# Side-chain replacements in an antibody Fv modelled against a clostridial DUF3791 protein

The starting design was an antibody Fv set against a largely helical surface of a DUF3791 domain-containing protein from Clostridia. The target sequence may represent one domain of that protein.

Target: MINEKEMDFVVYCVENLANYINEDSVKVFDLLDENELIEGYILKFYDILHTQGKVWIVEDLVEQLEKSGCDEYVSK

Starting design: VH: QVQLVQSGAEVKKPGASVKVSCKASGYTFINHAMHWVRQAPGQRLEWMGDIKTFNGKTGYNQKFKGRVTITRDTSASTAYMELSSLRSEDTAVYYCARVDDDDRLSWGQGTLVTVSS VL: DIVMTQSPLSLPVTPGEPASISCRSRQSIEDTFEGNPLAWYLQKPGQSPQLLIYKVSNRASGVPDRFSGSGSGTDFTLKISRVEAEDVGVYYCFQRDDNPLTFGGGTKLEIK

Structure prediction before any mutation:
């Protein structure tokens, strides 16, 4: 069951990652979701992730996408 | 009730290493990052690094790079900080601190490490 | 590194009088998901630091309302409206915006 703060955090992650890699937010959400990173990572580990700084979160999500083989979308 | 209990004081010679433990209780260990902060006599608090306990990823203050190793044992709910190649200026109280909501820290009692020849 | 500079370094205060402590960061402290990660800690002699203020202006549980925090960007202030004897100790500002996490140099509050 996903509460309002958890949904806000998903939006936060998507928007900041989109800005960092200079991509459309909808495409970034789809990329994360296709690689099971929305529910399987961001939400699963909400308790520890939401307290990390913005730079750390974005760099960590880039790393998760690189591990999933998405290097061309996340290179800056 | 959150508790962070650190290992006892240590006296070391220059060039040795020290490993300080921090046993956590009263919460789910992997849900909170653990930080290490030190304070030399009369000096400011100084962040050494952290560990994201769920996956073991660490971040270090570059001032200590190469000398500090932060680890954890999830089955024991315990974090560790090891500082190598000790110098007299490493004499300090070493704290673990749990990251709480709203960027707050909950602190252990501190561990005095004295480095003397 | 986000260097945090506190003033004054030493603050002798007559009981019942106000006190004000300044914290300046070398670069703007930006919001995280939870808000602005600027906090104030009090370290009493022989004790671990204790949280007074988080997110610039929010008092931690049990902290009297004579403590208040304010500021934004690079300039932050902790105020004590009426200093009491138990307020003695060293006050630190703290940022968790970017690694390395950094504390101010401390302000030692003393009773005259």

Residues are numbered sequentially along each chain, and binder residues are marked heavy or light. All structures and binding outcomes were estimated by computation, and none was measured.

Heavy Phe54 lay against target Tyr41, Phe45, Ile48 and Leu49, while light Phe33 covered target Asp8, Phe9, Tyr12, Tyr46 and His50. Heavy Lys57 formed salt bridges with target Asp60 and Glu63, and light Arg96 hydrogen-bonded to the backbone of Thr51 in a target loop. Each design was built on, and compared with, the baseline, meaning the best design up to that point.

## Heavy F54L

Heavy F54L was expected to weaken binding greatly. Phe54, in CDR-H2, had rested on target Tyr41, Phe45, Ile48 and Leu49, whereas the leucine variant could not be placed reliably. Leucine is also hydrophobic, but probably lacked the broad, flat face this patch requires.

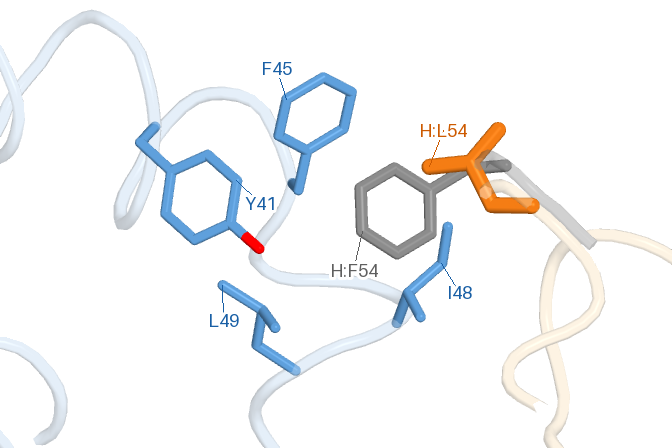
Heavy F54L near target Tyr41, Phe45, Ile48 and Leu49, with the old side chain gray, the new one orange and target residues blue. Each close-up shows one of several predicted models, with close polar atoms joined by dashes; only those that persist from model to model count as bonds in the text.

## Heavy K52R

The heavy K52R variant was predicted to bind far less avidly than the baseline. Lys52 of CDR-H2 had lain along target Gln52 and Trp56, and arginine yielded no dependable complex. Since the charge was conserved, the wider guanidinium group may have fitted poorly.

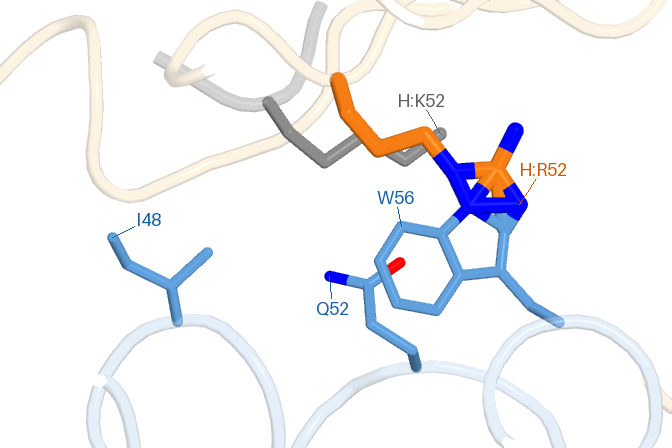
Heavy K52R near target Ile48, Gln52 and Trp56.

## Heavy F54Y

Computed scoring placed heavy F54Y below the baseline. Tyrosine kept the ring's packing and added a hydrogen bond to target Tyr41, while light Phe33 and Glu34 gained contacts with target Lys5. These contacts did not explain the loss, although a hydroxyl may be costly to bury in a hydrophobic patch.

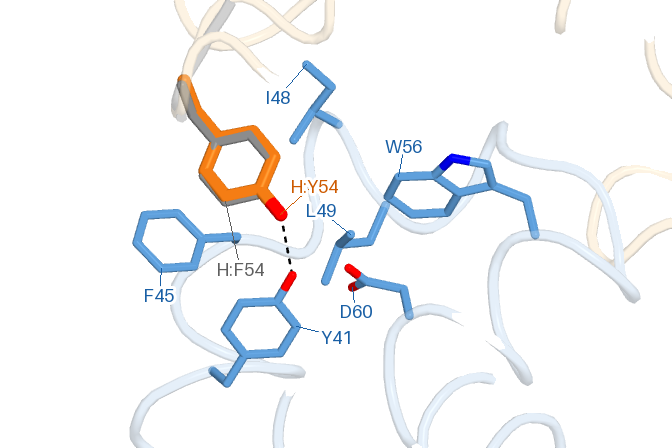
Heavy F54Y near target Tyr41, Phe45, Ile48 and Leu49.

## Heavy K52F

With heavy K52F, predicted binding weakened sharply. The ring retained target Gln52 and Trp56 and reached Ile48, and CDR-L1 gained contacts with target Gly53 and Lys54. However, heavy Phe54 lost target Tyr41 and Leu49, suggesting that a rigid, bulky neighbour disturbed its seating.

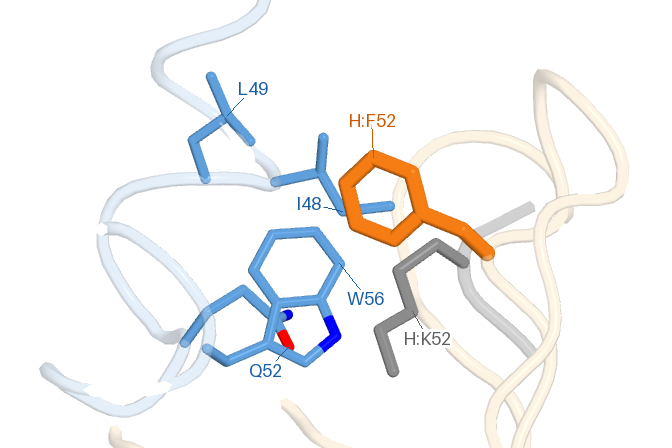
Heavy K52F near target Ile48, Leu49, Gln52 and Trp56.

## Light R96D

The modelled outcome of light R96D for target engagement was a loss. Arg96 of CDR-L3 had hydrogen-bonded to the target Thr51 backbone, whereas the shorter aspartate made no persistent contact. New contacts elsewhere, with target Lys5, His50 and Gln52, apparently did not compensate.

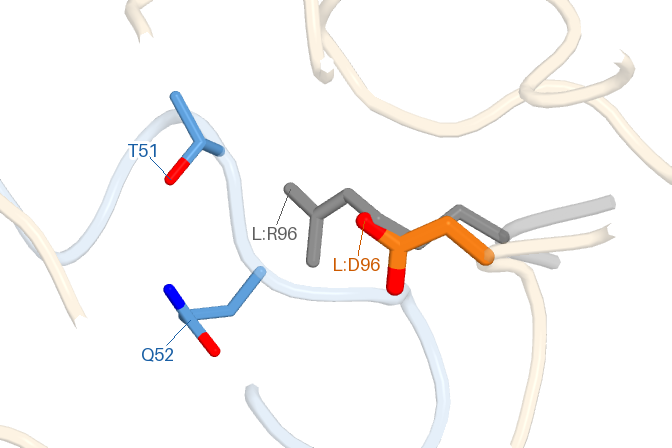
Light R96D near target Thr51 and Gln52.

## Heavy F54W + heavy V99L + light F33L

Heavy F54W + heavy V99L + light F33L was expected to weaken binding severely, and gave no reliable complex. It altered both phenylalanine contact sites and enlarged heavy Val99, which had touched target Thr51 from CDR-H3. The individual effects could not be separated.

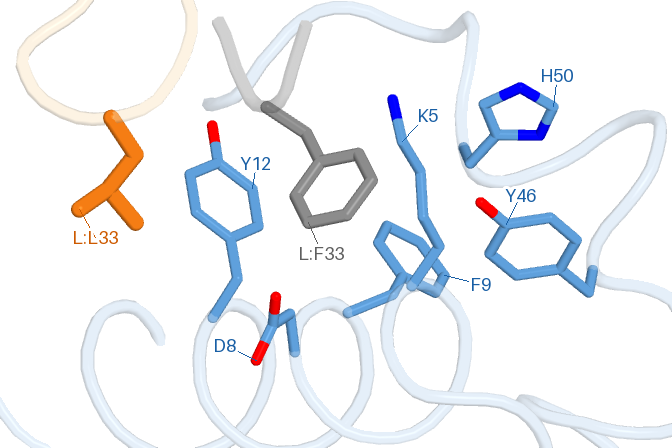
Light F33L, laid onto the earlier design's pose, near target Asp8, Phe9, Tyr12, Tyr46 and His50.

## Light R96P

The light R96P variant was predicted to bind much less avidly than the baseline. The hydrogen bond to target Thr51 disappeared, and heavy Phe54 lost target Leu49, although light Glu34 gained a salt bridge to target Lys5. Proline's backbone constraint may explain why the loss exceeded that with aspartate.

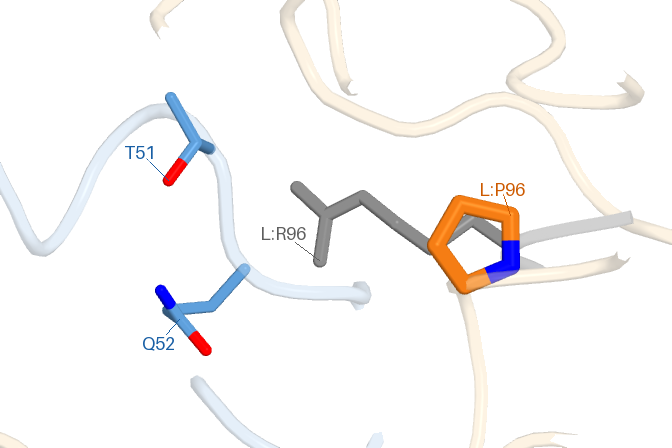
Light R96P near target Thr51 and Gln52.

## Light F33V

Light F33V scored far below the baseline in the predictions. Valine at this CDR-L1 position kept target Asp8 and Tyr12, but lost Phe9, Tyr46, His50 and the backbone hydrogen bond to Tyr12. It was probably too short to span this aromatic-rich site.

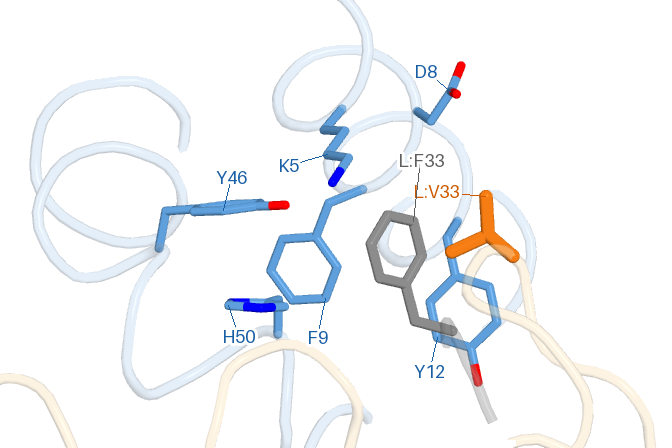
Light F33V near target Asp8, Phe9, Tyr12, Tyr46 and His50.

## Heavy N31D

With heavy N31D, predicted binding held steady. Asn31 of CDR-H1 had hydrogen-bonded to target Asp47. Aspartate still packed there but brought like charges together, a cost perhaps offset by a new hydrogen bond between its backbone and that of target Ile48. The replacement was not retained.

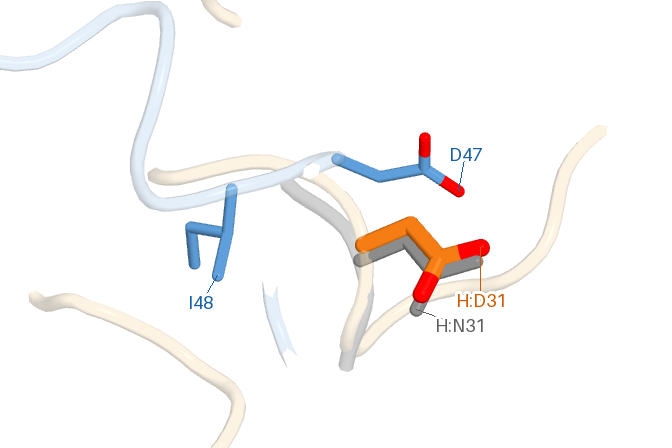
Heavy N31D near target Asp47 and Ile48.

## Heavy F54L + heavy D100T + light T32I

The computed outcome of heavy F54L + heavy D100T + light T32I was a large loss, with no credible binding arrangement. Heavy Asp100 had only grazed target Thr51, as had light Thr32 target Tyr12 and Gly53. Heavy F54L alone had behaved similarly, so little could be learned about the other replacements.

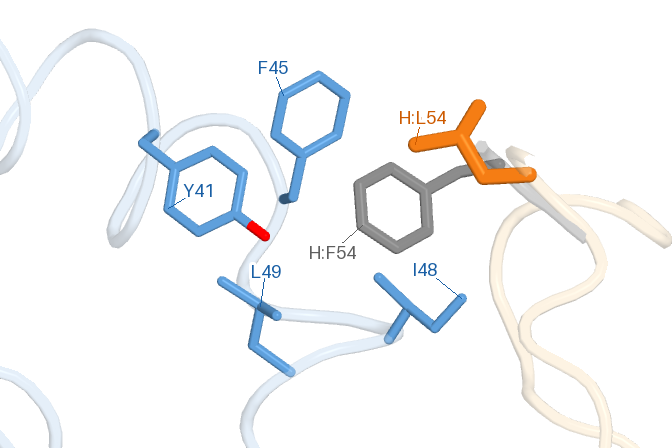
Heavy F54L near target Tyr41, Phe45, Ile48 and Leu49.

## Heavy A33I

Heavy A33I was expected to weaken binding substantially. Ala33 of CDR-H1 had sat against target Ile48, and the isoleucine variant could not be docked with confidence. The space probably could not accommodate a larger, branched side chain.

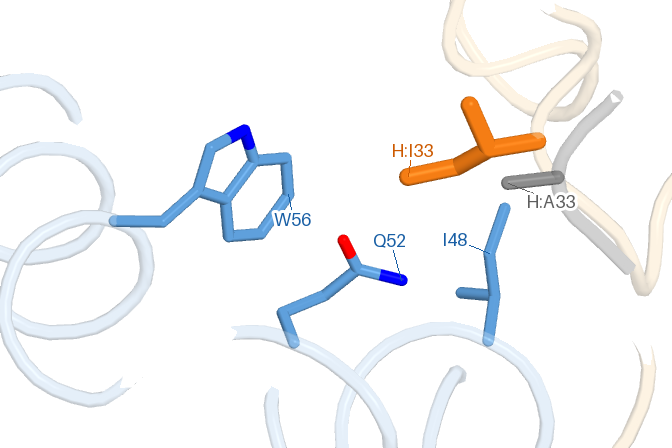
Heavy A33I near target Ile48, Gln52 and Trp56.

## Heavy F54R + heavy D101R + light D98L

The heavy F54R + heavy D101R + light D98L variant was predicted to bind far less avidly than the baseline, and its placement was uncertain. It put a charge at the hydrophobic contact site and reversed that of heavy Asp101, which had hydrogen-bonded to target His50. Either could have been damaging. Light Asp98 had only brushed target Val55.

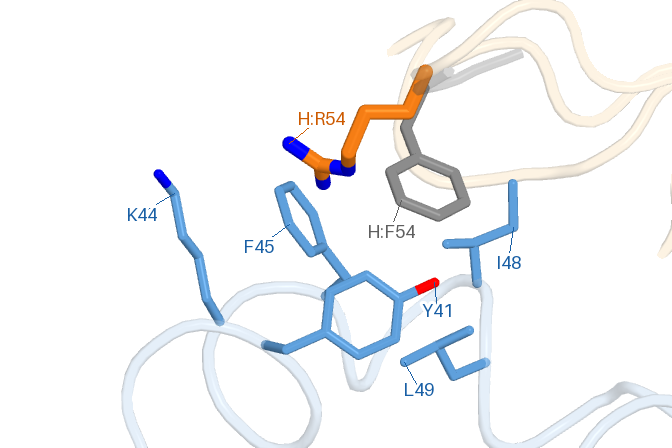
Heavy F54R, laid onto the earlier design's pose, near target Tyr41, Phe45, Ile48 and Leu49.

## Heavy A33W + heavy F54M + light D98M

Computed scoring put heavy A33W + heavy F54M + light D98M far below the baseline, without a trustworthy complex. Crowding by tryptophan near target Ile48 would agree with the heavy A33I result, but methionine also removed the heavy Phe54 ring, and no replacement was isolated.

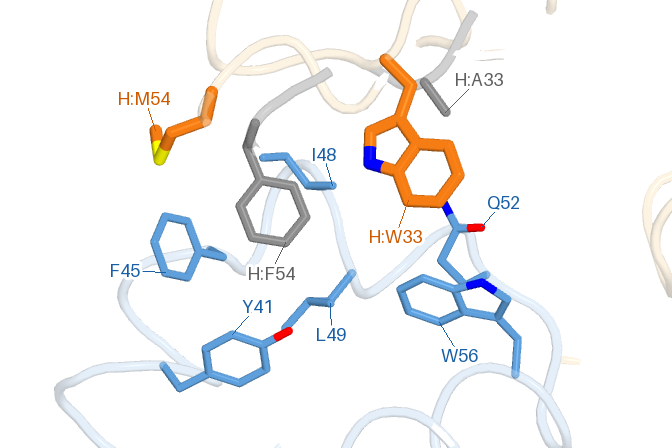
Heavy F54M and heavy A33W near target Phe45, Ile48, Leu49 and Trp56.

## Heavy F54S + heavy D103N + light D98E

With heavy F54S + heavy D103N + light D98E, predicted binding fell steeply and no reliable arrangement emerged. Heavy Asp103 and light Asp98 had been marginal to target Thr51 and Val55, respectively. The likeliest cause was the small, polar serine, which could hardly cover the patch held by heavy Phe54.

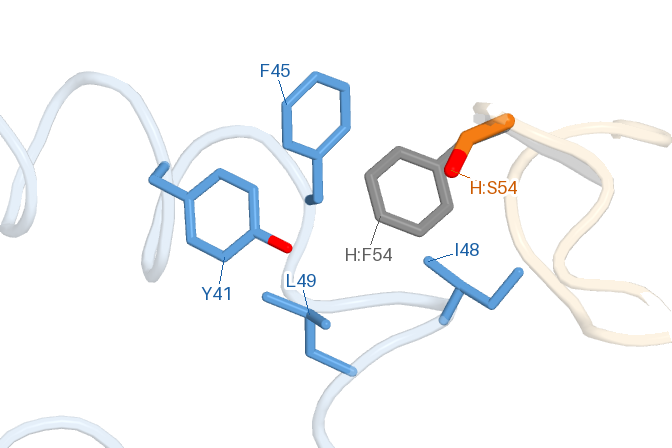
Heavy F54S, laid onto the earlier design's pose, near target Tyr41, Phe45, Ile48 and Leu49.

## Heavy K52M + light T32N + light R96D

The modelled outcome of heavy K52M + light T32N + light R96D was an improvement, and this design became the baseline. Heavy Met52 kept target Gln52 and Trp56 and added Ile48, without the loss of heavy Phe54 contacts seen with heavy K52F. Light Asn32 loosely bordered target Tyr12 and the stretch from Thr51 to Lys54, while light Asp96 again made no lasting contact. Heavy Asp101 gained packing on target His50, and light Glu34 on target Thr51.

Light R96D had been unfavourable alone, so its cost was apparently outweighed or changed in this setting. The gain could not be assigned to one replacement.

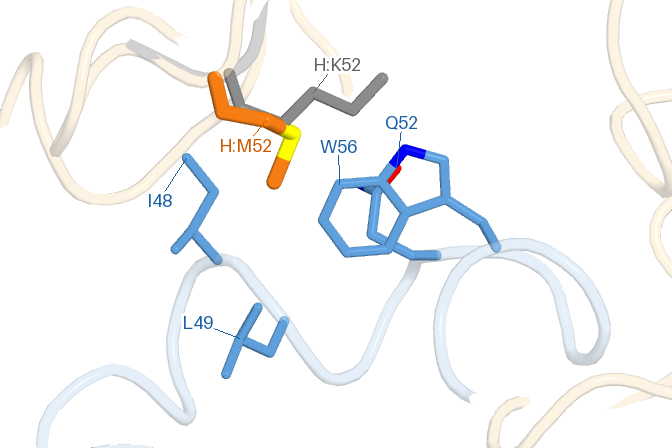
Heavy K52M near target Ile48, Leu49, Gln52 and Trp56.

## Light F33L

Light F33L was expected to weaken binding greatly relative to the new baseline. Leucine kept target Phe9 and Tyr12 but lost Lys5, Asp8, Tyr46, His50 and the backbone hydrogen bond to Tyr12. Neighbouring light Glu34 also lost its hydrogen bond to target His50 and its packing on Thr51. As with valine, a smaller aliphatic group seemed unable to fill the site.

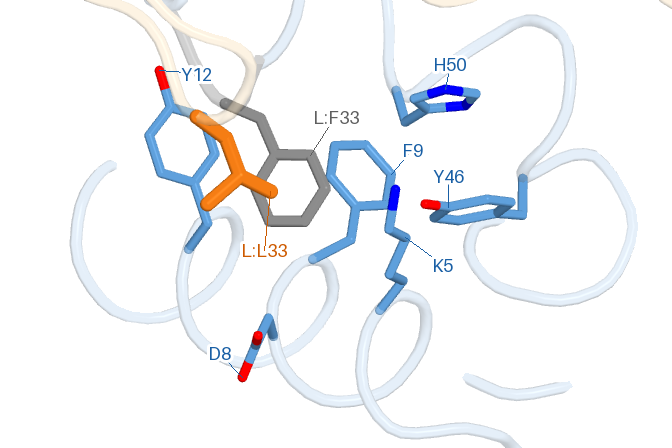
Light F33L near target Lys5, Asp8, Phe9, Tyr12, Tyr46 and His50.

## Heavy D103N

The heavy D103N variant was predicted to bind more avidly than the baseline and was retained. Asp103 of CDR-H3 had scarcely reached target Thr51, whereas asparagine hydrogen-bonded to its backbone. An amide can donate a hydrogen bond where a carboxylate cannot, which plausibly explained the gain. Heavy F54S had probably masked any benefit in the earlier combination.

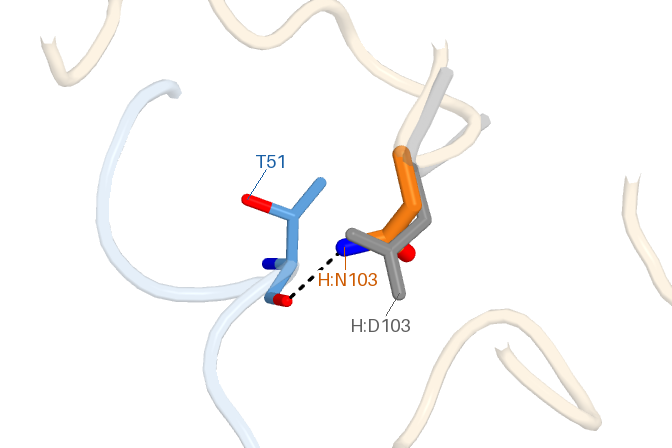
Heavy D103N near target Thr51.

## Final design and requirements of the target

The best design carried heavy K52M + heavy D103N + light T32N + light R96D. It had a confidently modelled interface and was predicted to bind far better than the starting design.

Final design: VH: QVQLVQSGAEVKKPGASVKVSCKASGYTFINHAMHWVRQAPGQRLEWMGDIMTFNGKTGYNQKFKGRVTITRDTSASTAYMELSSLRSEDTAVYYCARVDDDNRLSWGQGTLVTVSS VL: DIVMTQSPLSLPVTPGEPASISCRSRQSIEDNFEGNPLAWYLQKPGQSPQLLIYKVSNRASGVPDRFSGSGSGTDFTLKISRVEAEDVGVYYCFQDDDNPLTFGGGTKLEIK

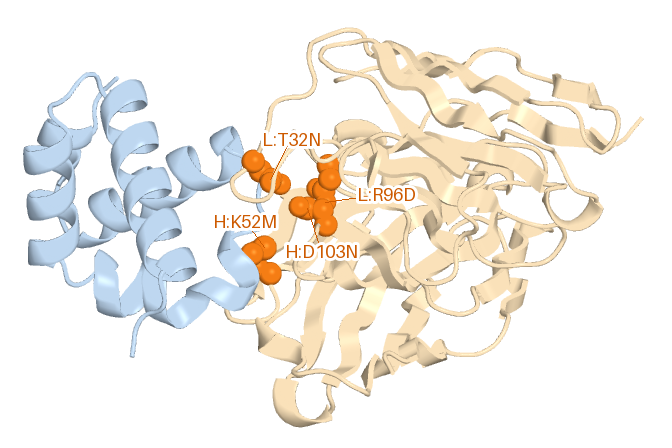
The final complex, with the target pale blue, the binder pale orange and side chains that differ from the start as orange spheres.

The predictions favoured phenylalanine at both heavy 54, against target Tyr41, Phe45, Ile48 and Leu49, and light 33, against the site around target Phe9, Tyr12, Tyr46 and His50. Every design that replaced either ring fared worse, even with tyrosine at heavy 54. Near target Ile48 and Trp56, they favoured a small residue at heavy 33 and a slender, flexible one at heavy 52, although methionine was tested only in combination.

The target loop appeared to suit neutral hydrogen-bonding side chains, with heavy Asn103 and light Asn32 both engaging the Thr51 backbone in the final model. Around it, heavy Asp101 and light Glu34 hydrogen-bonded to target His50, and salt bridges joined light Glu34 to target Lys5 and heavy Lys57 to target Asp60 and Glu63. These charged positions were not varied singly. Heavy 31, facing target Asp47, accepted asparagine or aspartate.

The predictions argued against replacing either phenylalanine, adding bulk at heavy 33, placing arginine or phenylalanine at heavy 52, and removing light Arg96 without accompanying changes.